An aspartate on a loop of WhiB, a transcription factor from Mycobacteriaceae, is the landmark of this site. The starting design, an 83-residue helical minibinder, reaches both its backbone and its side chain.

Target sequence: MSTAAEVQQWQKRAVCYLETSDAPEMWTSDRRPRDLLRKELQRMCQRCPVRVQCATEAVLTDAETGTYAGVYLPQNITANVARRTVALNELRAVAGLPSIGEEMSALGVSA

Starting binder: NLALTAAEIAELNPEEREARRASLIRQLIATRERFHSSKRQVRDIEKNGMKSGEIRAAYELYKLLVQLYEARMKMIEKELAAL

The predicted pose of the binder on its target:
Amino acid sequence: MSTAAEVQQWQKRAVCYLETSDAPEMWTSDRRPRDLLRKELQRMCQRCPVRVQCATEAVLTDAETGTYAGVYLPQNITANVARRTVALNELRAVAGLPSIGEEMSALGVSA
Amino acid sequence: NLALTAAEIAELNPEEREARRASLIRQLIATRERFHSSKRQVRDIEKNGMKSGEIRAAYELYKLLVQLYEARMKMIEKELAAL
């Protein structure tokens, strides 16, 4: 998510922006949210009118970590690369974007 | 939409064109960063050795990601030039 000085217009309609602006660490923590918090974040994102835009931005900017569109994106480190790939594909599904494998095929990468 | 066709670009009004340009610039910056960091991971694993099956699997995935990010940067640069 952008800083307050650089927040994009669509972000101002997001449930997380409107309802939890005083607790941004709920969304940007590099730790996986506990089960209760995770479910609450998922519920908030399911009712968010800009959920698709949120997922799209996270994928297109390859966000470092955090919870986007109800999906926890693990920190971008070697130990997480497989789990992060799964999470990115979940975000791509929310955004209506091709999976990483489909993008690789379209761009002529790998088999 | 990861890439717009020439026809789709031609249909953009000025406000839509500016938003697309800004989005592509953000994507290019992020993709360039990930390209270089993925290359660094590949290099670090080669230097330190593949001590486990998990590290070997990550190594192979990072090599694919390097190729993906390179191809994506070229695609973004091409679309920016067409805007």

Nothing here is measured: the structures and the outcomes are all computed predictions. Each design makes swaps in the best binder so far, which I call the template.

## Design 1: Thr31Ala, Ser37Glu, Ser38Thr

None of these helix 2 residues starts with a steady target contact. The design ranks higher and becomes the template. Glu37 grazes target Asn76, Ala31 and Thr38 stay unengaged, and binder Met75 now rests on target Leu107. Alanine and glutamate may steady the helix, but no swap is isolated.

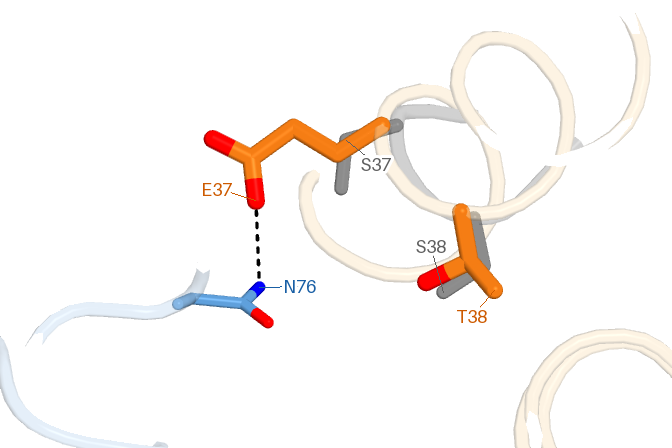
Ser37Glu and Ser38Thr near target Asn76, with old side chains gray, new ones orange and target residues blue. Only one of the repeated predictions is pictured each time, with dashes for its possible hydrogen bonds; the text counts only contacts that most of the models share.

## Design 2: Leu2Phe, Leu64Arg, Leu65Ala

Loop residue Leu2 lies against target Leu97 and Glu103. On helix 3, Leu64 meets target Ala111, while Leu65 brushes target Val81 and Met104. These swaps are predicted to impair binding severely, and no reliable pose emerges. Adding charge and removing bulk probably spoils a hydrophobic face.

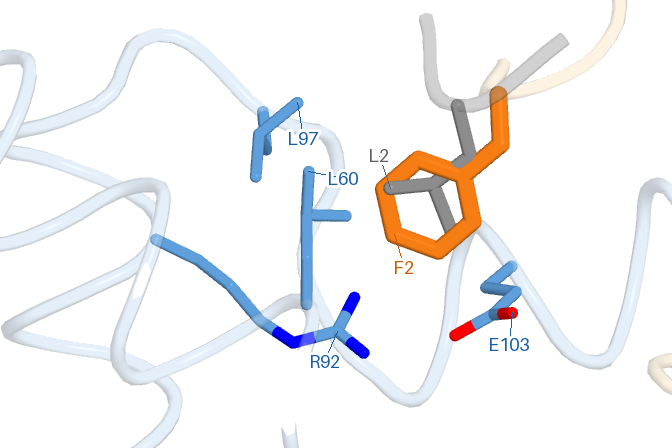
Leu2Phe with target Leu60, Arg92, Leu97 and Glu103.

## Design 3: Ala30Met, Ala58Ser, Leu68Lys

Ala30 on helix 2 sits against target Thr61. On helix 3, Ala58 skims target Thr78 and Val81, and Leu68 covers target Glu103 and Met104. The design ranks far lower and cannot be placed with confidence. Methionine may be too large, or lysine too polar for the leucine's place.

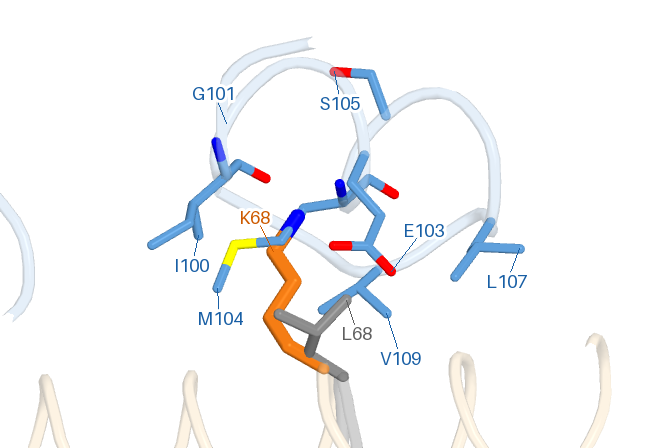
Leu68Lys laid onto the template's pose, with target Ile100, Gly101, Glu103, Met104, Ser105, Leu107 and Val109.

## Design 4: Arg34Lys, Ala58Phe, Leu68Gln

Arg34 on helix 2 holds the landmark, target Asp62, by a salt bridge and a backbone hydrogen bond. Ala58 and Leu68 sit as above. In silico, the combination underperforms badly, leaving the pose uncertain. Lysine keeps the charge but may miss arginine's hydrogen-bond geometry, though either other swap could be responsible.

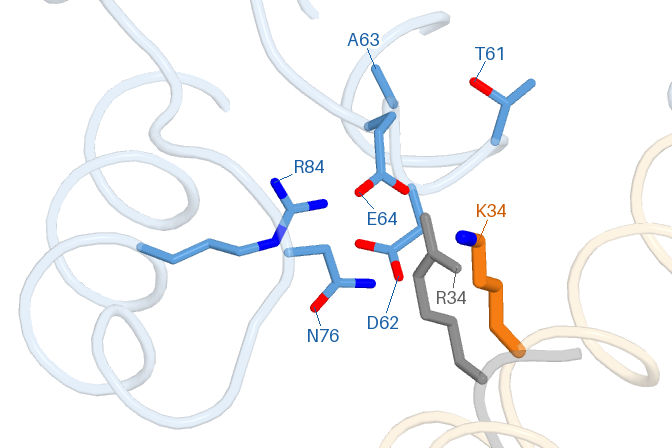
Arg34Lys with target Thr61, Asp62, Ala63, Glu64, Asn76 and Arg84.

## Design 5: Glu37Ala, Ile45Lys, Met75Ile

On helix 2, Glu37 and Ile45 lightly touch target Asn76 and Thr78, respectively. Met75 on helix 3 leans on target Leu107. The swaps are predicted to weaken binding. Lys45 hydrogen-bonds to target Thr78, but Ala37 disengages and Ile75 only grazes Leu107. Binder Arg34 and Tyr62 lose hydrogen bonds to the target backbone, which may outweigh the gain.

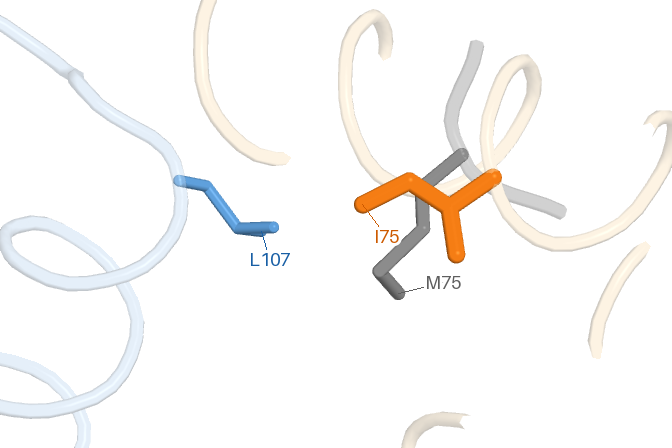
Met75Ile beside target Leu107.

## Design 6: Arg34Glu, Leu65Lys, Ala71Arg

Arg34 pairs with target Asp62, Leu65 borders target Val81 and Met104, and Ala71 on helix 3 abuts target Leu107. This one ranks far lower, with no dependable pose. Glutamate would likely repel Asp62, and both other swaps put charge near hydrophobic surface.

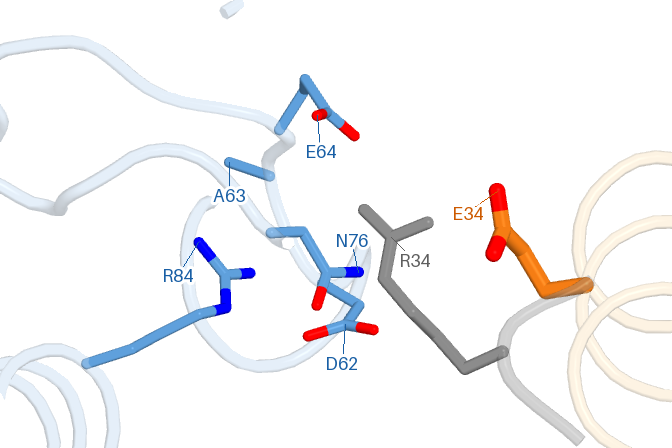
Arg34Glu with target Asp62, Ala63, Glu64, Asn76 and Arg84.

## Design 7: Ala30Asp, Leu61Phe, Arg72Asp

Ala30 contacts target Thr61. On helix 3, Leu61 rests on target Val81 and Arg72 forms a salt bridge with target Glu103. The design underperforms in silico and docks differently. Phe61 settles among target Thr20, Met26, Trp27, Leu37, Leu41 and Met44, Asp30 brushes target Arg43, and Asp72 has no steady partner. The original acidic site plausibly disfavors the added aspartates.

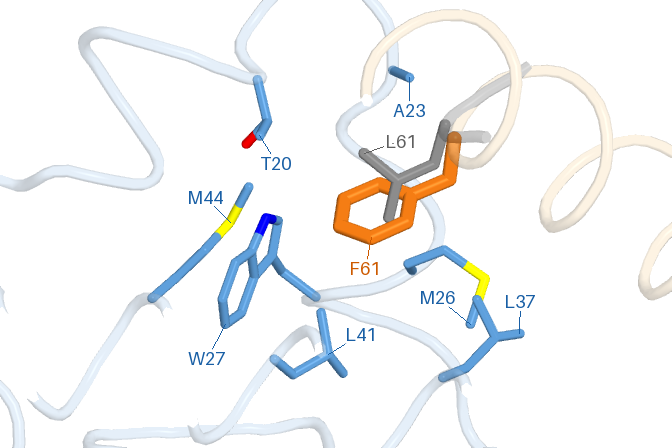
Leu61Phe, with the old binder laid onto the new pose, among target Thr20, Ala23, Met26, Trp27, Leu37, Leu41 and Met44.

## Design 8: Glu18Ala, Ala31Ser, Glu33Asn

These helix 2 residues have no lasting target contacts. The ranking is about unchanged, and the template stays. The replacements also go unengaged, suggesting tolerant positions. Elsewhere, binder Asn1 picks up target Leu60 as binder Leu2 leaves target Leu97.

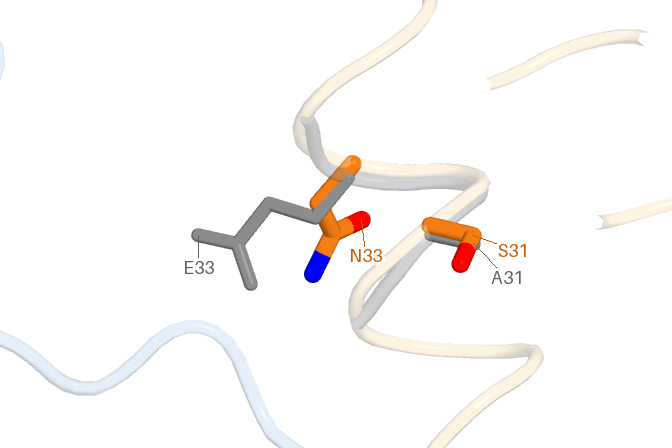
Glu33Asn and Ala31Ser, with no target residue close enough to draw.

## Design 9: Glu11Ala, Tyr62Gln, Met75Ala

Glu11 on helix 1 has no steady partner, and Met75 meets target Leu107. Tyr62 on helix 3 lies against target Thr78 and Val81, hydrogen-bonding to Thr78 and the backbone of target Ile77 and Thr78. The swaps are predicted to improve binding greatly, and all carry forward into the new template.

Gln62 keeps the packing and a hydrogen bond to Thr78, Ala75 hardly reaches Leu107, and Ala11 stays unengaged. Binder Gln41 gains contact with Ile77 and the Thr78 backbone, perhaps using room the ring vacates. Target Asp62 trades its salt bridge with binder Arg34 for one with Arg72 and loses its hydrogen bond to binder Tyr69. No single swap can take the credit.

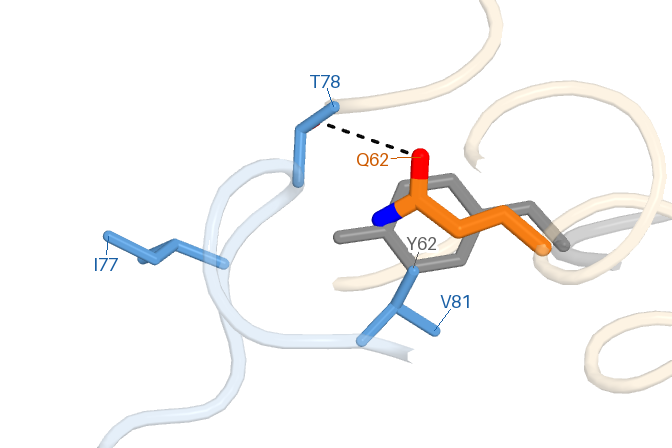
Tyr62Gln with target Ile77, Thr78 and Val81.

## Design 10: Ala30Leu, Gln41Leu, Ala58Gln

Gln41 on helix 2 touches target Ile77 and hydrogen-bonds to the backbone of target Asn76 and Thr78. Ala30 meets target Thr61, and Ala58 skims target Thr78 and Val81. The result ranks lower. Leu30 additionally reaches target Asp62, Leu41 rests on Thr78, and Gln58 bonds to the Thr78 backbone. These contacts apparently cannot replace Gln41's hydrogen bonds, which a leucine side chain cannot make.

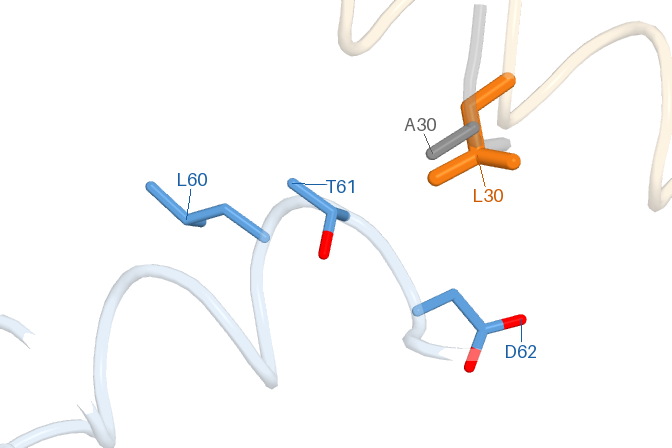
Ala30Leu with target Leu60, Thr61 and Asp62.

## Design 11: Arg26His, Gln27Leu, Ala30Thr

On helix 2, Arg26 forms a salt bridge with target Glu57, while Gln27 and Ala30 contact target Leu60 and Thr61. Binding is predicted to weaken. Leu27 still meets Leu60, but His26 and Thr30 make only glancing contacts. Losing the bridge is a likely cost, and branched threonine may fit less well than alanine.

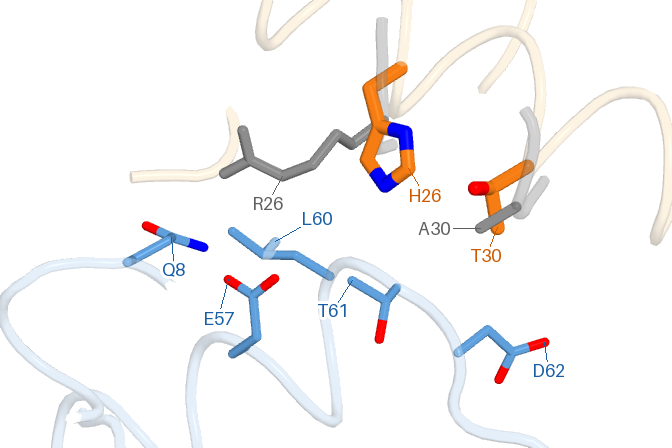
Ala30Thr and Arg26His with target Gln8, Glu57, Leu60, Thr61 and Asp62.

## Design 12: Gln41Ile, Ala58Val, Leu61His

Gln41 holds the target backbone at Asn76 and Thr78, while Leu61 and, faintly, Ala58 touch target Val81. The design underperforms by a wide margin in silico. Ile41 lies along target Asn76 to Thr78 without hydrogen bonds, and Val58 meets Val81. His61 leaves Val81 and merely brushes target Thr85 and Met104. Both the polar and the hydrophobic losses probably matter.

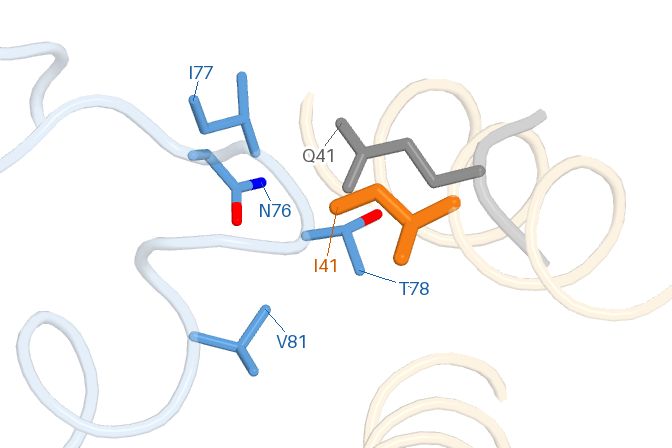
Gln41Ile with target Asn76, Ile77, Thr78 and Val81.

## Design 13: Arg26Lys, Gln27Phe, Leu64Thr

The old residues contact target Glu57, Leu60 and Ala111, respectively. Replacing them is predicted to impair binding sharply. Lys26 keeps the salt bridge, Phe27 stays on Leu60, and Thr64 shifts to target Met104. Binder Arg72 loses its bridge to target Asp62. That and the missing leucine may contribute, but the contacts do not fully explain the drop.

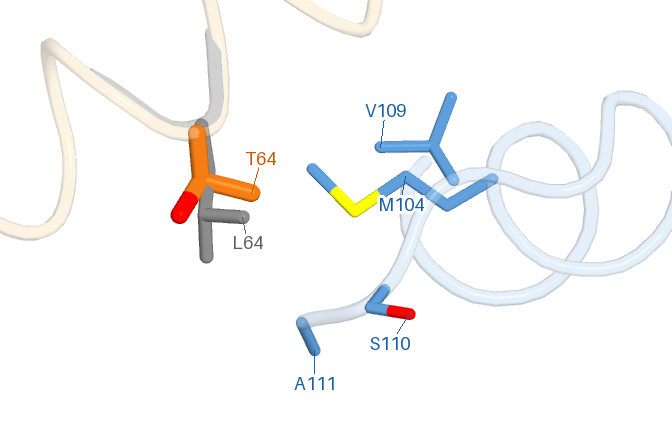
Leu64Thr with target Met104, Val109, Ser110 and Ala111.

## Design 14: Glu37Lys, Gln62Met, Leu65Val

Glu37 hydrogen-bonds to target Asn76 near the like-charged target Glu64. Gln62 engages target Thr78 and Val81, and Leu65 skirts target Val81, Thr85, Ile100 and Met104. The design ranks far lower, even though Lys37 forms a salt bridge with Glu64. Met62 packs without a hydrogen bond, and Val65 grazes only Met104. Valine's shorter reach may hurt, as may binder Gln41 losing target Ile77 and the Thr78 backbone.

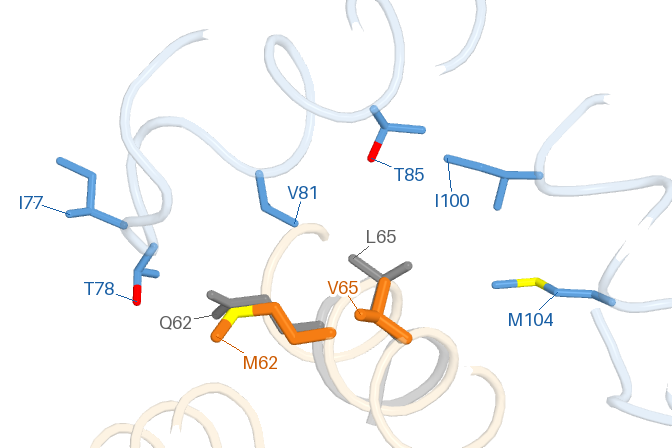
Gln62Met and Leu65Val with target Ile77, Thr78, Val81, Thr85, Ile100 and Met104.

## Design 15: Ala6Pro, Met50Ile, Gln62Leu

Ala6 on helix 1 and Met50 in a loop lack steady target contacts, while Gln62 hydrogen-bonds to target Thr78. Predicted binding is essentially unchanged, so the template stays. Pro6 and Ile50 remain unengaged, and Leu62 simply rests on target Val81. The glutamine's hydrogen bond therefore looks dispensable.

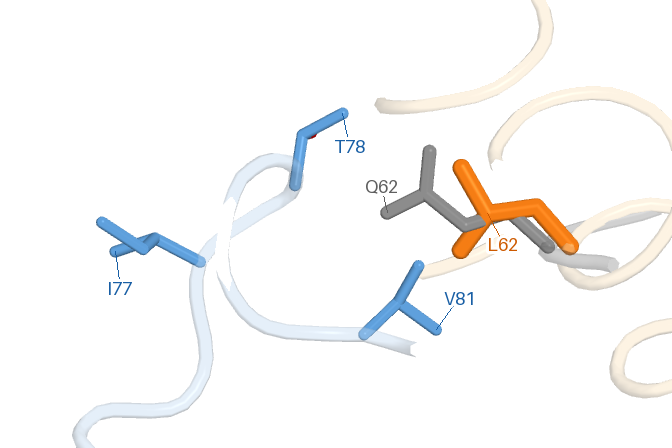
Gln62Leu with target Ile77, Thr78 and Val81.

## Design 16: Gln41Glu, Ala58Leu, Arg72Lys

Gln41 bonds to the target backbone, Ala58 skims target Thr78 and Val81, and Arg72 bridges target Asp62 and Glu103. The swaps are predicted to weaken binding greatly. Leu58 makes fuller contact, but Glu41 bonds only to the Thr78 side chain, and Lys72 keeps Glu103 without Asp62. Glutamate lacks the amide's donor hydrogens and lysine lacks arginine's broad tip, so either could explain it.

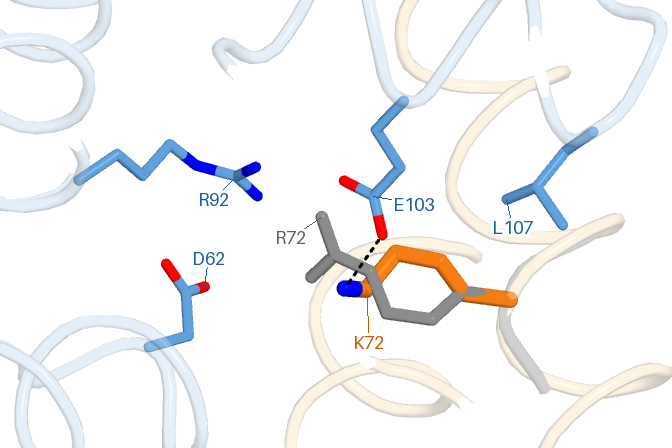
Arg72Lys with target Asp62, Arg92, Glu103 and Leu107.

## Design 17: Gln27Val, Leu65Ile, Arg72His

Gln27 contacts target Leu60, Leu65 borders the patch around target Met104, and Arg72 spans target Asp62 and Glu103. This combination ranks much lower. Val27 and Ile65 keep similar contacts, while His72 hydrogen-bonds to Glu103 with no salt bridge. I suspect the lost charge, though beta-branched residues also suit helices less well.

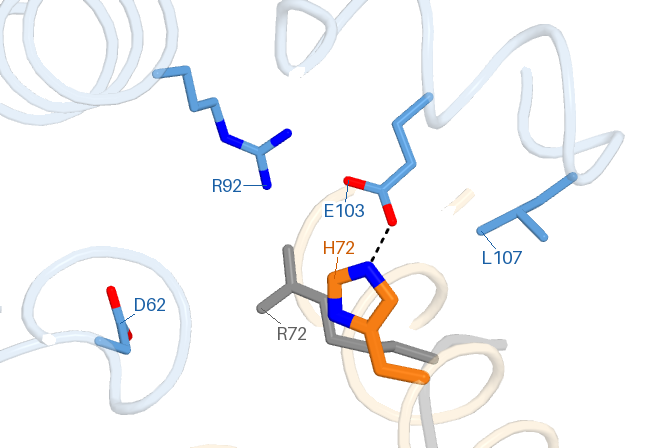
Arg72His with target Asp62, Arg92, Glu103 and Leu107.

## Design 18: Leu61Ile, Leu64Ala, Ala71Gly

These helix 3 residues lie against target Val81, Ala111 and Leu107, respectively. In silico, the design underperforms heavily. Ile61 keeps Val81 and adds target Ala82, Ala64 moves to target Met104, and Gly71 scarcely reaches Leu107. Less hydrophobic surface and a helix loosened by glycine are plausible causes.

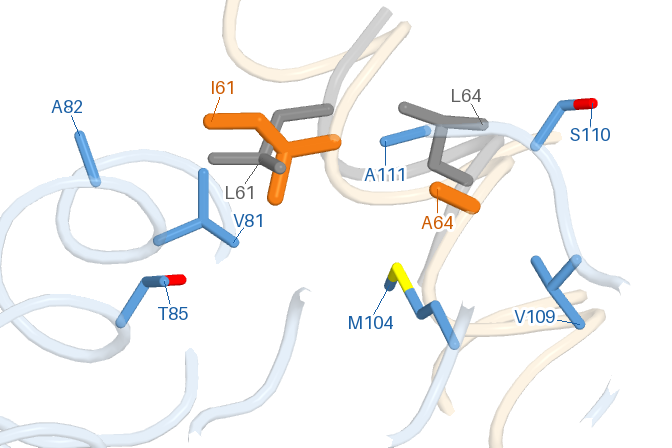
Leu64Ala and Leu61Ile with target Val81, Ala82, Thr85, Met104, Val109, Ser110 and Ala111.

## What the target wants

The overall best is design 9, which ranks far higher than the start and has a confidently predicted interface. It carries Glu11Ala, Thr31Ala, Ser37Glu, Ser38Thr, Tyr62Gln and Met75Ala.

Final binder: NLALTAAEIAALNPEEREARRASLIRQLIAARERFHETKRQVRDIEKNGMKSGEIRAAYELQKLLVQLYEARMKAIEKELAAL

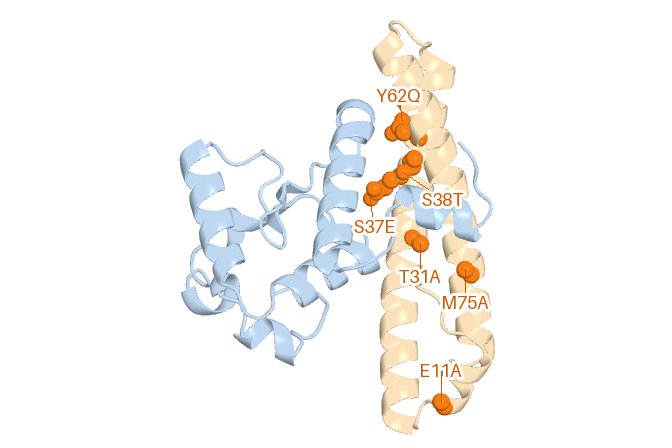
The final complex, with the target pale blue, the binder pale orange and side chains that differ from the start as orange spheres.

Because the swaps come in groups, preferences at single positions are inferences. The predictions favor arginines facing the target's acids: binder Arg26 at Glu57, binder Arg34 at Glu64 and the Asp62 backbone, and binder Arg72 between Asp62 and Glu103. They also favor binder Gln41, whose amide bonds to the target backbone at Asn76 and Thr78.

On helix 3, they favor leucines at 61, 64, 65 and 68, covering the target from Val81 across Met104 to Ala111. Alanine suits binder positions 30, 58 and 71. Binder position 62 accepts glutamine or leucine against target Val81, and position 75 can be small.

Avoid acids at binder positions 30, 34, 41 and 72, substitutes for the arginines, and charged or shortened side chains on the leucine face. In these predictions, a new contact elsewhere does not make up for disturbing those anchors.